Redesigning a nanobody against ribosomal protein bS6

The target was bS6, a protein of the small ribosomal subunit, from Sulfurovum: MNCYETLFVTQPTLTPEETKAQIQKILDVIVAQNGEILVVDDMGTRKLAYEVRKHKRGYYTVVYYKAQGGVIAEIERNLRINENIIKFLSVKYTNQKEVAHFNNLVASVGKKRETPKETPVAQEESPAETTVNVEDTSTPEEQA

The starting binder was this nanobody: EVQLVESGGGLVQAGGSLRLSCVASGIIDSGDLHAWYRQPPGNERDWVATIYSKNSGYADSVKGRFTVSRDNAKNTLYLQMNSLEPEDTATYYCWDNDNNIWGQGTLVTVSS

Here is the predicted structure of the unmutated complex.
């Protein structure tokens, strides 16, 4: 089985209940294909780097899972035909360094703080990493 | 305001078994995603197991030894841990993925 990360963006006009139903729909596809769900990173409503289908915001969800290689095509087919999904992107993690990074991402989901404190003792330098956004500059893999 | 409370941790000899419980203060839906994480002393928290609907997934280090389950009638998530090894020593946390809510943890110590 391979390690996968799939980001999908749901239109922001859905209710929280409708949004959860969309997320569950994708999780159920993974389960139906004998995938193993690890965690979901529910990132919430965020600004898009550019307008997509007249939306300037979207509800971002990342699913971390393991699956056989052919499963990703079925998952993406379900995302593509779903009118409530305005964008998606999948990443496959294959070599040992990539899998280690994947495992770290899975371990980090849901942490309120991943370090004891971000401020070092004595505060020599301010932590200035305030703008980490997923930037989706084009159709993921659709092309053309 | 949902709260999660883990219990069932303790001291056990290598090769032994423990069952951890995680009781939710609210109703658990079968469509909810819950996970167990663990944090060994002096190390970062790591993923152990996930349950979603009837599907479960496990970290390679625990697969075959640990089983996650859920009793929706009791609003309780379980982690059955068999064939425990000293490397399994950690504080175990229950996580409600949907609401991003963590329990306070329960300590498991496996003596050699």
């Amino acid at each position: 089985m391979n390690c996968y990360e799939t980001l999908f963006v749901t239109q922001p006009t859905l209710t929280p209940e409708e949004t959860k139903a969309q997320i569950q729909k994708i999780l159920d596809v993974i389960v139906a294909q004998n995938g193993e769900i690890l965690v979901v990173d529910d990132m919430g409503t965020r600004k898009l780097a550019y307008e997509v289908r007249k939306h300037k915001r979207g509800y971002y969800t990342v699913v971390y899972y393991k699956a056989q290689g052919g499963v990703i095509a079925e998952i993406e087919r379900n995302l593509r035909i779903n009118e409530n999904i305005i964008k998606f992107l999948s990443v496959k993690y294959t070599n040992q360094k990539e899998v280690a990074h994947f495992n770290n991402l899975v371990a980090s989901v849901g942490k309120k703080r991943e370090t004891p404190k971000e401020t070092p003792v004595a505060q020599e330098e301010s932590p200035a990493e305030t703008t980490v956004n997923v930037e989706d500059t084009s159709t993921p893999e659709e092309q053309a | 305001e949902v709260q999660l409370v883990e219990s069932g941790g303790g001291l056990v000899q290598a090769g032994g078994s423990l069952r951890l419980s995680c009781v939710a203060s609210g109703i658990i839906d079968s469509g909810d995603l819950h996970a167990w994480y663990r944090q060994p002393p002096g190390n970062e928290r790591d993923w152990v197991a996930t349950i979603y609907s009837k599907n479960s997934g496990y970290a390679d280090s625990v697969k075959g030894r640990f089983t996650v389950s859920r009793d929706n009638a009791k609003n309780t998530l379980y982690l059955q841990m068999n064939s425990l090894e000293p490397e399994d020593t950690a504080t175990y946390y229950c996580w409600d993925n949907d609401n991003n809510i963590w329990g306070q943890g329960t300590l498991v110590t496996v003596s050699s």

Residues are numbered sequentially along each chain, with no antibody numbering scheme. All structures and binding outcomes here were predicted by computer, and none was measured.

The site on the target had a strand at its center, running from E36 to V40. Flanking it were a helical surface carrying K20, Q24, L27, D28 and V31, and a second helical stretch from V106 to E114. The nanobody's CDR2 loop lay against the first helical surface and the strand, CDR1 reached the target's K20 and Q24, and CDR3 and several framework residues spanned the strand and the second stretch. A script chose the mutations, and each step was compared with the working design, meaning the best one so far.

The first step changed Y to F at position 52, in CDR2, and the modelled interface deteriorated sharply. The tyrosine had rested against the target's L27, D28, V31 and I37, with hydrogen bonds to D28 and the backbone of Q24. Phenylalanine touched Q24, L27 and V31 but made neither bond, and a few new contacts elsewhere did not compensate. Since the two side chains differ only by a hydroxyl, that group probably anchored the ring against the helix. The tyrosine stayed.

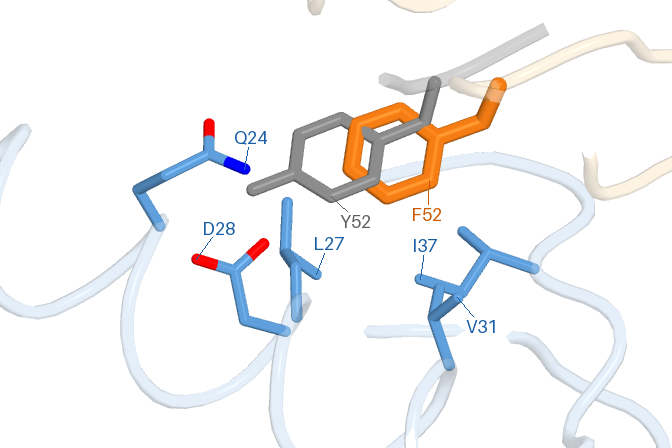
Y to F at position 52 beside the target's Q24, L27, D28, V31 and I37, with the old side chain in gray, the new one in orange and target residues in blue. These views use one predicted model apiece and draw its polar contacts as dashes; the text goes by what most predictions agree on, which may be fewer bonds.

Changing N to A at position 55, also in CDR2, left the modelled interface about where it was. Alanine kept the contact with the target's V31 and gave up a hydrogen bond to the backbone of G35, which apparently contributed little. The mutation was not kept.

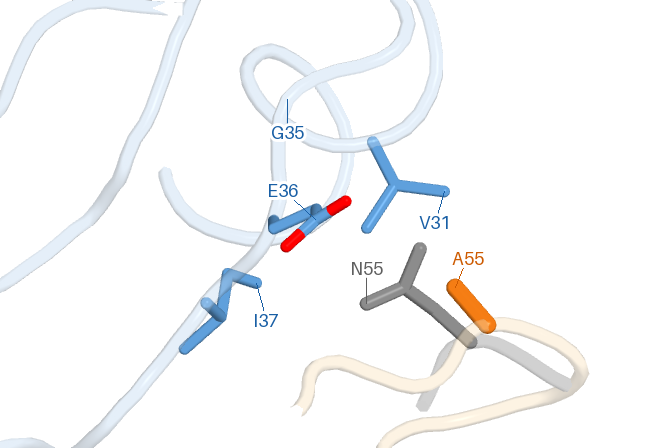
N to A at position 55, with the target's V31, G35, E36 and I37.

The next step paired T to I at position 50 with N to S at position 55. The modelled interface deteriorated badly, and the nanobody could no longer be placed reliably. Its T50 had sat against the target's I37 and L38 and hydrogen-bonded to the L38 backbone. Isoleucine is larger and has no hydroxyl to offer a strand. With alanine tolerated at 55, position 50 was the likelier cause, though it was not tested alone. Both mutations were dropped.

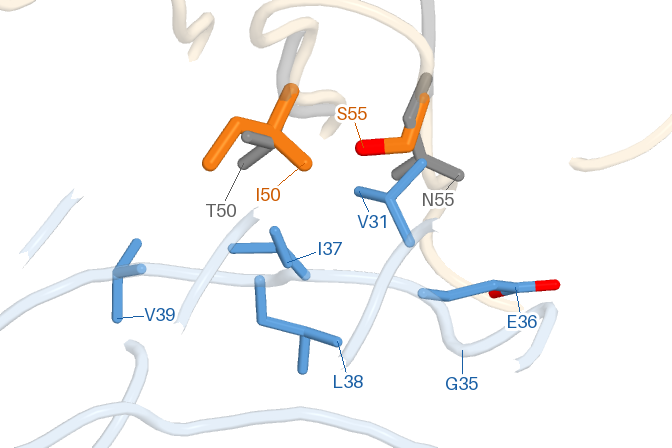
T to I at position 50 and N to S at position 55, laid onto the earlier pose, with the target's V31 and G35 through V39.

With N to E at position 97, in CDR3, the modelled interface again deteriorated greatly, leaving no trustworthy binding arrangement. The asparagine had touched the target's V40 and hydrogen-bonded to its backbone. Glutamate is longer, charged and unable to donate a hydrogen bond from its side chain, so it may have fitted this spot poorly. The asparagine was retained.

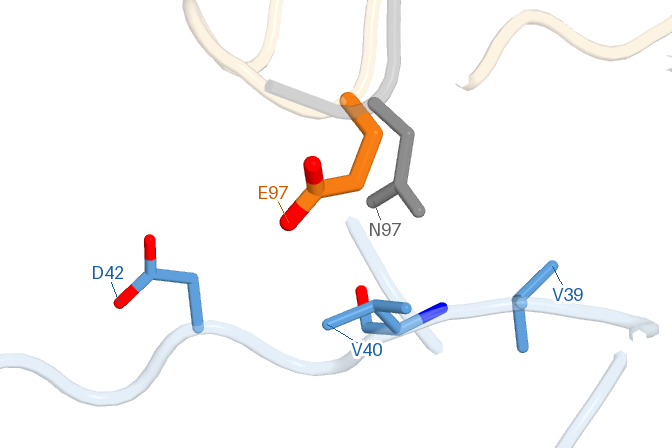
N to E at position 97, laid onto the earlier pose, with the target's V39, V40 and D42.

Combining Y to L at position 52 with N to G at position 97 caused another steep deterioration, and the model settled on no dependable placement. Leucine lacks the hydroxyl that reached the target's D28, and glycine has no side chain to set against V40. Either loss might have been enough, and the pair was discarded.

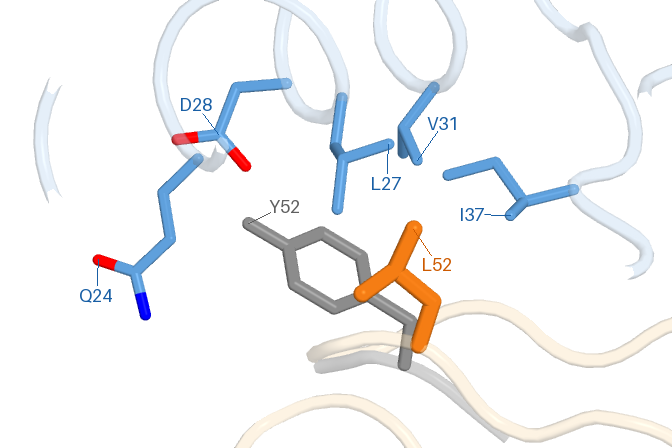
Y to L at position 52, laid onto the earlier pose, with the target's Q24, L27, D28, V31 and I37.

T to A at position 50 came with N to I at position 97. The modelled interface deteriorated heavily, and the nanobody's position was again uncertain. Two polar residues that had bonded to the target's strand, at L38 and V40, were now nonpolar. This suggested that the strand needed hydrogen-bonding partners, although the two effects could not be separated. Neither mutation was kept.

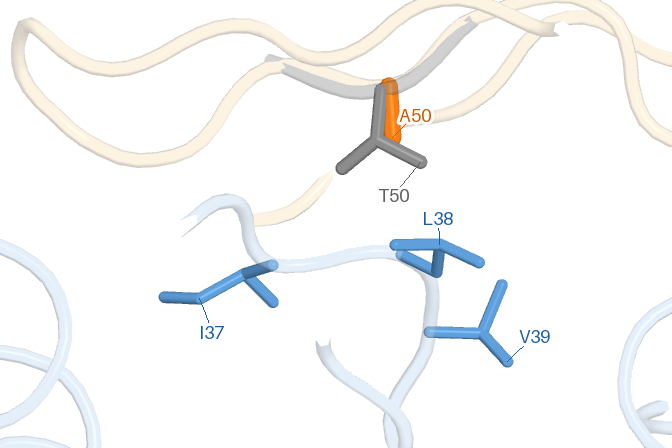
T to A at position 50, laid onto the earlier pose, with the target's I37, L38 and V39.

S to R at position 53 and N to R at position 55, both in CDR2, together improved the modelled interface. Where serine had made no consistent contact, R53 formed a salt bridge with the target's D28. The nanobody's R55 kept the contact with V31 and traded the G35 bond for hydrogen bonds to N34 and the V31 backbone. Elsewhere, the nanobody's Y37 and E44 gained contacts with the target's G110 and K111, while its D98 lost a salt bridge to K20. Long, positive side chains plausibly suited this acidic, polar edge of the site, but the credit belonged to the pair. This became the working design.

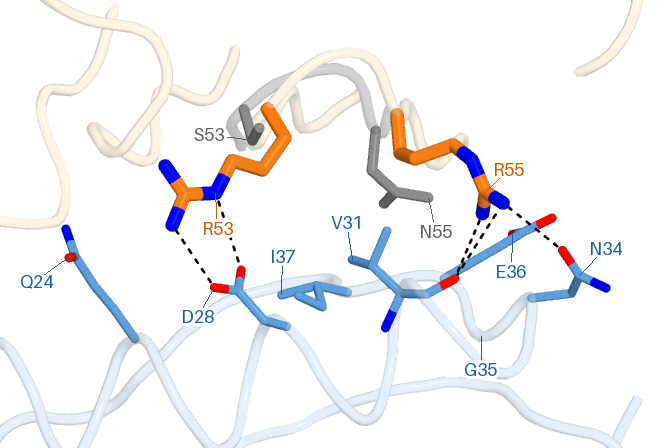
S to R at position 53 and N to R at position 55, with the target's Q24, D28, V31 and N34 through I37.

The following step made L to M at position 33, in CDR1, and Y to K at position 52. The modelled interface deteriorated severely, with no reliable fit to inspect. The leucine had touched the target's V40, and the tyrosine had covered L27, V31 and I37. Lysine could in principle pair with the target's D28, but it offers no flat ring to that hydrophobic patch. The pair was set aside, with its individual effects unresolved.

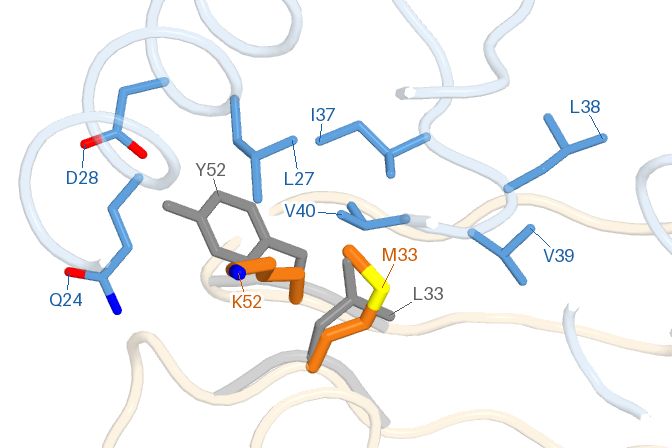
L to M at position 33 and Y to K at position 52, laid onto the earlier pose, with the target's Q24, L27, D28 and I37 through V40.

On its own, L to M at position 33 also made the modelled interface deteriorate markedly. Methionine reached more of the target than leucine had, touching L27, I37 and V39 as well as V40. However, the nanobody's Y37 lost contact with the target's V39, and its E44 lost a salt bridge to K111. The longer side chain may have crowded the strand and disturbed the wider fit. It was not adopted.

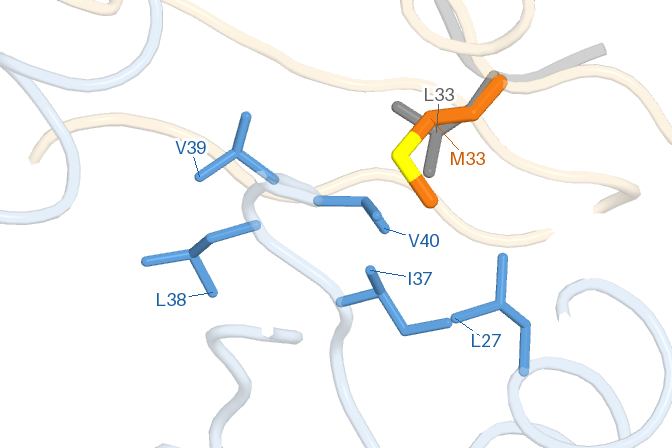
L to M at position 33, with the target's L27 and I37 through V40.

The modelled interface improved with L to V at position 33. Valine touched the target's I37 in place of V40, and salt bridges appeared from the nanobody's R45, R55 and D98 to the target's E114, E36 and K20, respectively. The nanobody's Y37 lost V39 here too, so that loss alone could not explain the methionine result. A compact side chain probably let the surfaces settle together more comfortably. V33 joined the working design.

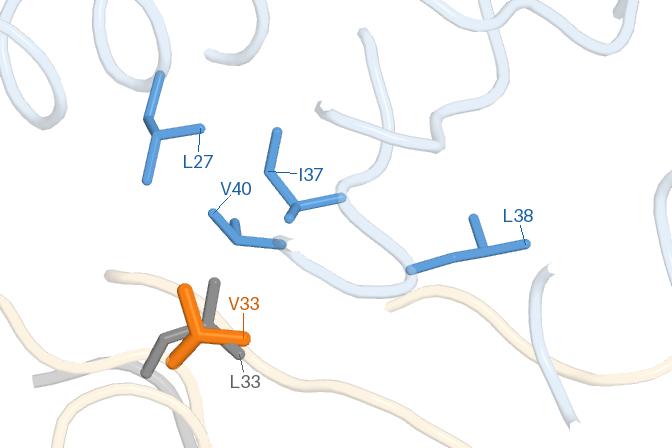
L to V at position 33, with the target's L27, I37, L38 and V40.

Next came H to M at position 34, in CDR1, and D to T at position 98, in CDR3, and the modelled interface improved again. Neither residue at 34 held a lasting contact with the target, and T98 only grazed the K20 with which aspartate had formed a salt bridge. The nanobody's W47 gained a hydrogen bond to the backbone of the target's L38, but contacts at the mutated positions did not explain the gain. Both mutations were carried forward.

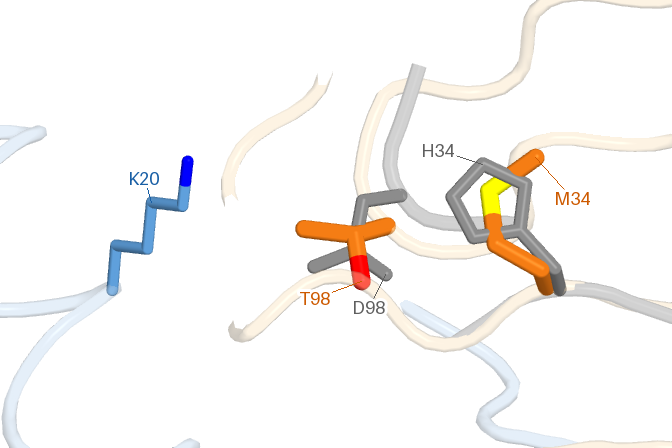
H to M at position 34 and D to T at position 98, with the target's K20.

D to Y at position 29, in CDR1, made no real difference to the modelled interface. A salt bridge to the target's K20 gave way to a glancing touch. The nanobody's D32 also paired with that lysine, which may have made the bridge dispensable. The working design kept D29.

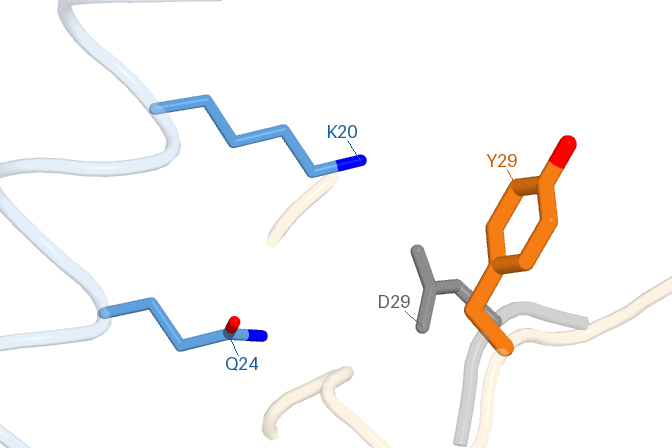
D to Y at position 29, with the target's K20 and Q24.

When Y to L at position 52 was combined with G to P at position 57, both in CDR2, the modelled interface deteriorated a great deal. Leucine still touched the target's L27, V31 and I37 but lost D28, while proline added contacts with E36 and L38. Hydrogen bonds from the nanobody's Y37, W47 and R55 to the target's backbone disappeared, though R55 gained one to N34. Hydrophobic contact alone seemed insufficient at 52, and proline may also have strained the loop. Both were dropped.

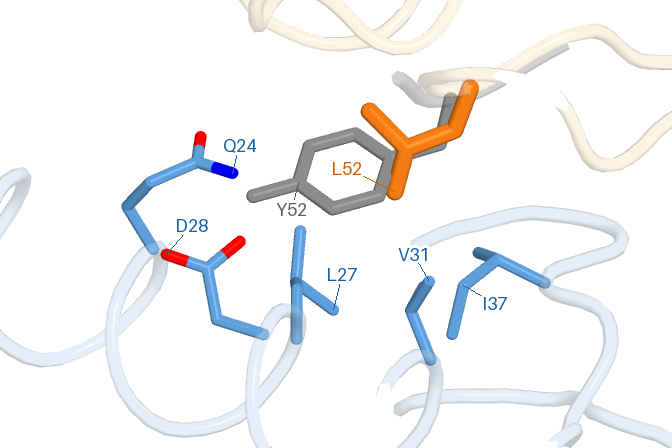
Y to L at position 52, with the target's Q24, L27, D28, V31 and I37.

The modelled interface held roughly steady after D to N at position 32, in CDR1. The salt bridge to the target's K20 vanished, and the nanobody's N99 picked up a hydrogen bond to that lysine, while its W102 lost contact with the target's R113. K20 appeared to accept interchangeable partners. The working design was unchanged.

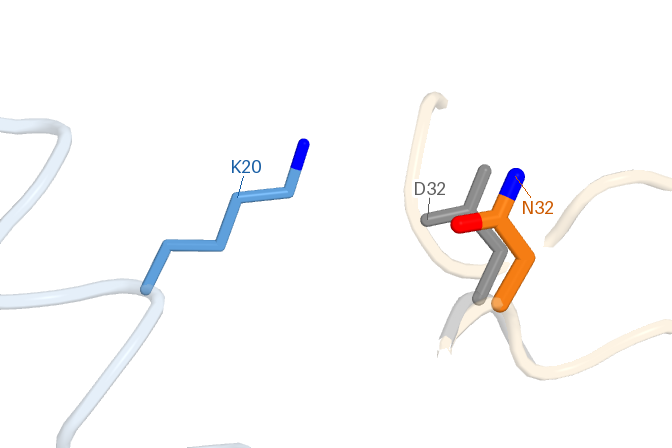
D to N at position 32, with the target's K20.

Y to R at position 52, together with R to N at position 53, brought a large deterioration in the modelled interface. The new R52 formed a salt bridge with the target's D28, hydrogen-bonded to Q24 and touched L27, but it left V31 and I37 behind. N53 only brushed D28, and framework contacts with the target's R113 and E114 were lost. Moving the charge along by one position apparently could not replace having both the ring and the salt bridge, and the pair was rejected.

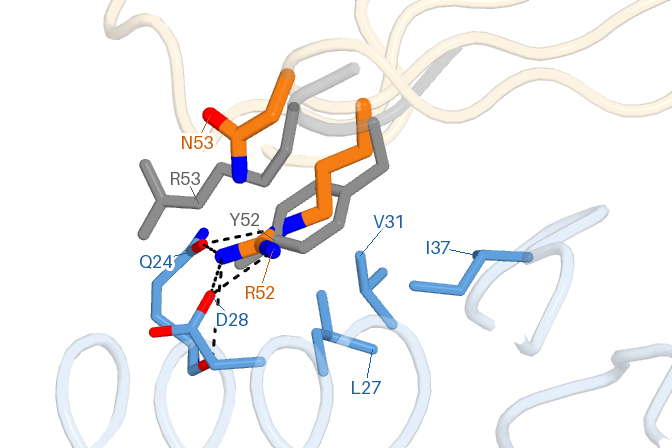
Y to R at position 52 and R to N at position 53, with the target's Q24, L27, D28, V31 and I37.

Another step joined Y to I at position 52 with N to Y at position 100, in CDR3. The modelled interface deteriorated sharply, and the nanobody shifted on the target. I52 lay on the strand at E36, I37 and L38, having lost the helix contacts, while position 100 moved from the target's R113 to K20, I23 and V40. The nanobody's Y37 lost its hold on V106, A107 and G110. Either the missing anchor or the bulky new ring could have driven the shift, and neither mutation was kept.

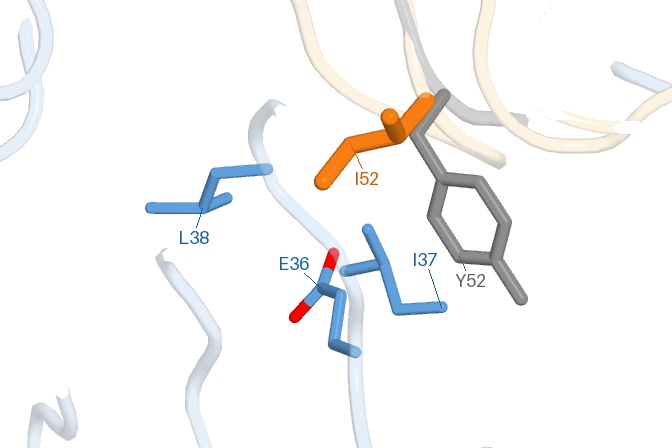
Y to I at position 52, with the old binder laid onto the new pose, beside the target's E36, I37 and L38.

S to R at position 56, in CDR2, and I to D at position 101, in CDR3, left the modelled interface essentially unchanged. Arginine, like serine, only skimmed the target's E36, and neither residue at 101 engaged the target consistently. The new charges seemed to have no partners within easy reach, and they were not carried forward.

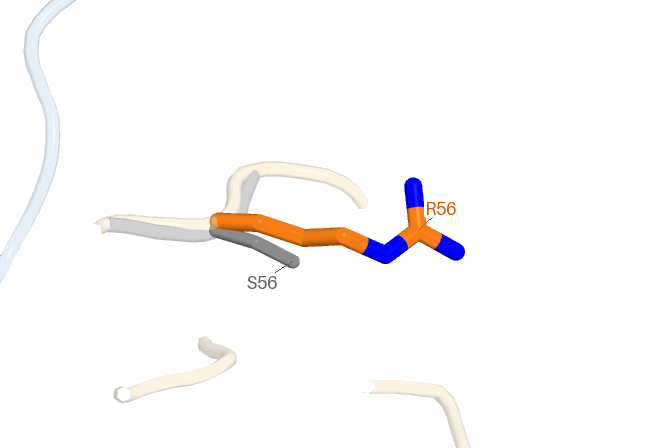
S to R at position 56, with no target residue close enough to be drawn.

With Y to T at position 58, in CDR2, the modelled interface neither improved nor deteriorated appreciably. A faint contact with the target's K66 disappeared, as did the close packing of the nanobody's R45 against E114. This tyrosine seemed peripheral, and the working design stayed as it was.

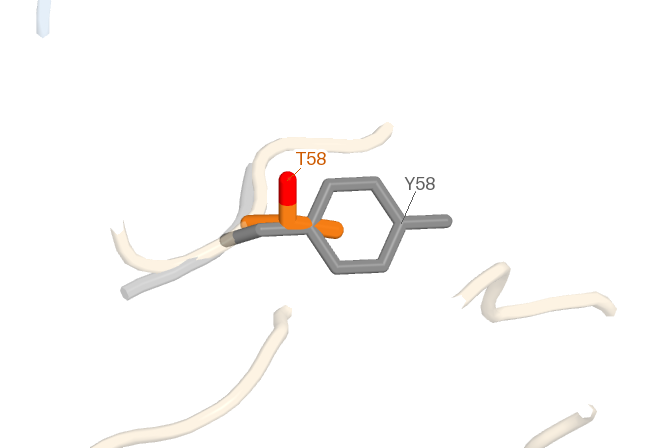
Y to T at position 58, with no target residue close enough to be drawn.

The best design overall carried L to V at position 33, H to M at position 34, S to R at position 53, N to R at position 55 and D to T at position 98. Its modelled interface was confidently predicted and greatly improved over the start.

Its sequence was: EVQLVESGGGLVQAGGSLRLSCVASGIIDSGDVMAWYRQPPGNERDWVATIYRKRSGYADSVKGRFTVSRDNAKNTLYLQMNSLEPEDTATYYCWDNTNNIWGQGTLVTVSS

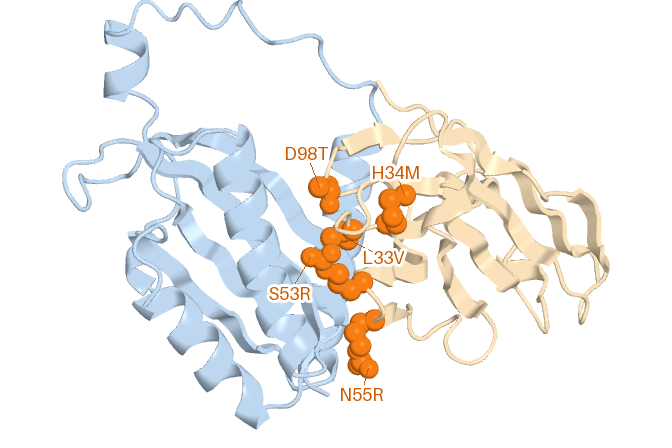
The final complex, with the target in pale blue, the nanobody in pale orange and the side chains that differ from the start as orange spheres.

For this target, the predictions favored tyrosine at binder position 52, with a ring to cover the target's L27, V31 and I37 and a hydroxyl to reach D28. Along the target's strand, they favored a compact valine at 33 and the small polar residues T50 and N97, which bonded to the backbone, although T50 was never changed alone. They also favored the arginine pair at 53 and 55, facing the target's D28, N34 and E36, and, for unclear reasons, M34 together with T98. The binder's Y37, W47, W95 and W102 covered the strand and the second helical stretch, and its E44, R45 and D60 supplied salt bridges, but none of these was varied.

Individual salt bridges to the target's K20 looked expendable, and the changes at binder positions 56, 58 and 101 mattered little. The predictions argued against methionine at 33, glutamate at 97 and giving up the tyrosine at 52, even for phenylalanine. They also disfavored every combination that removed the polar side chain at 50 or 97.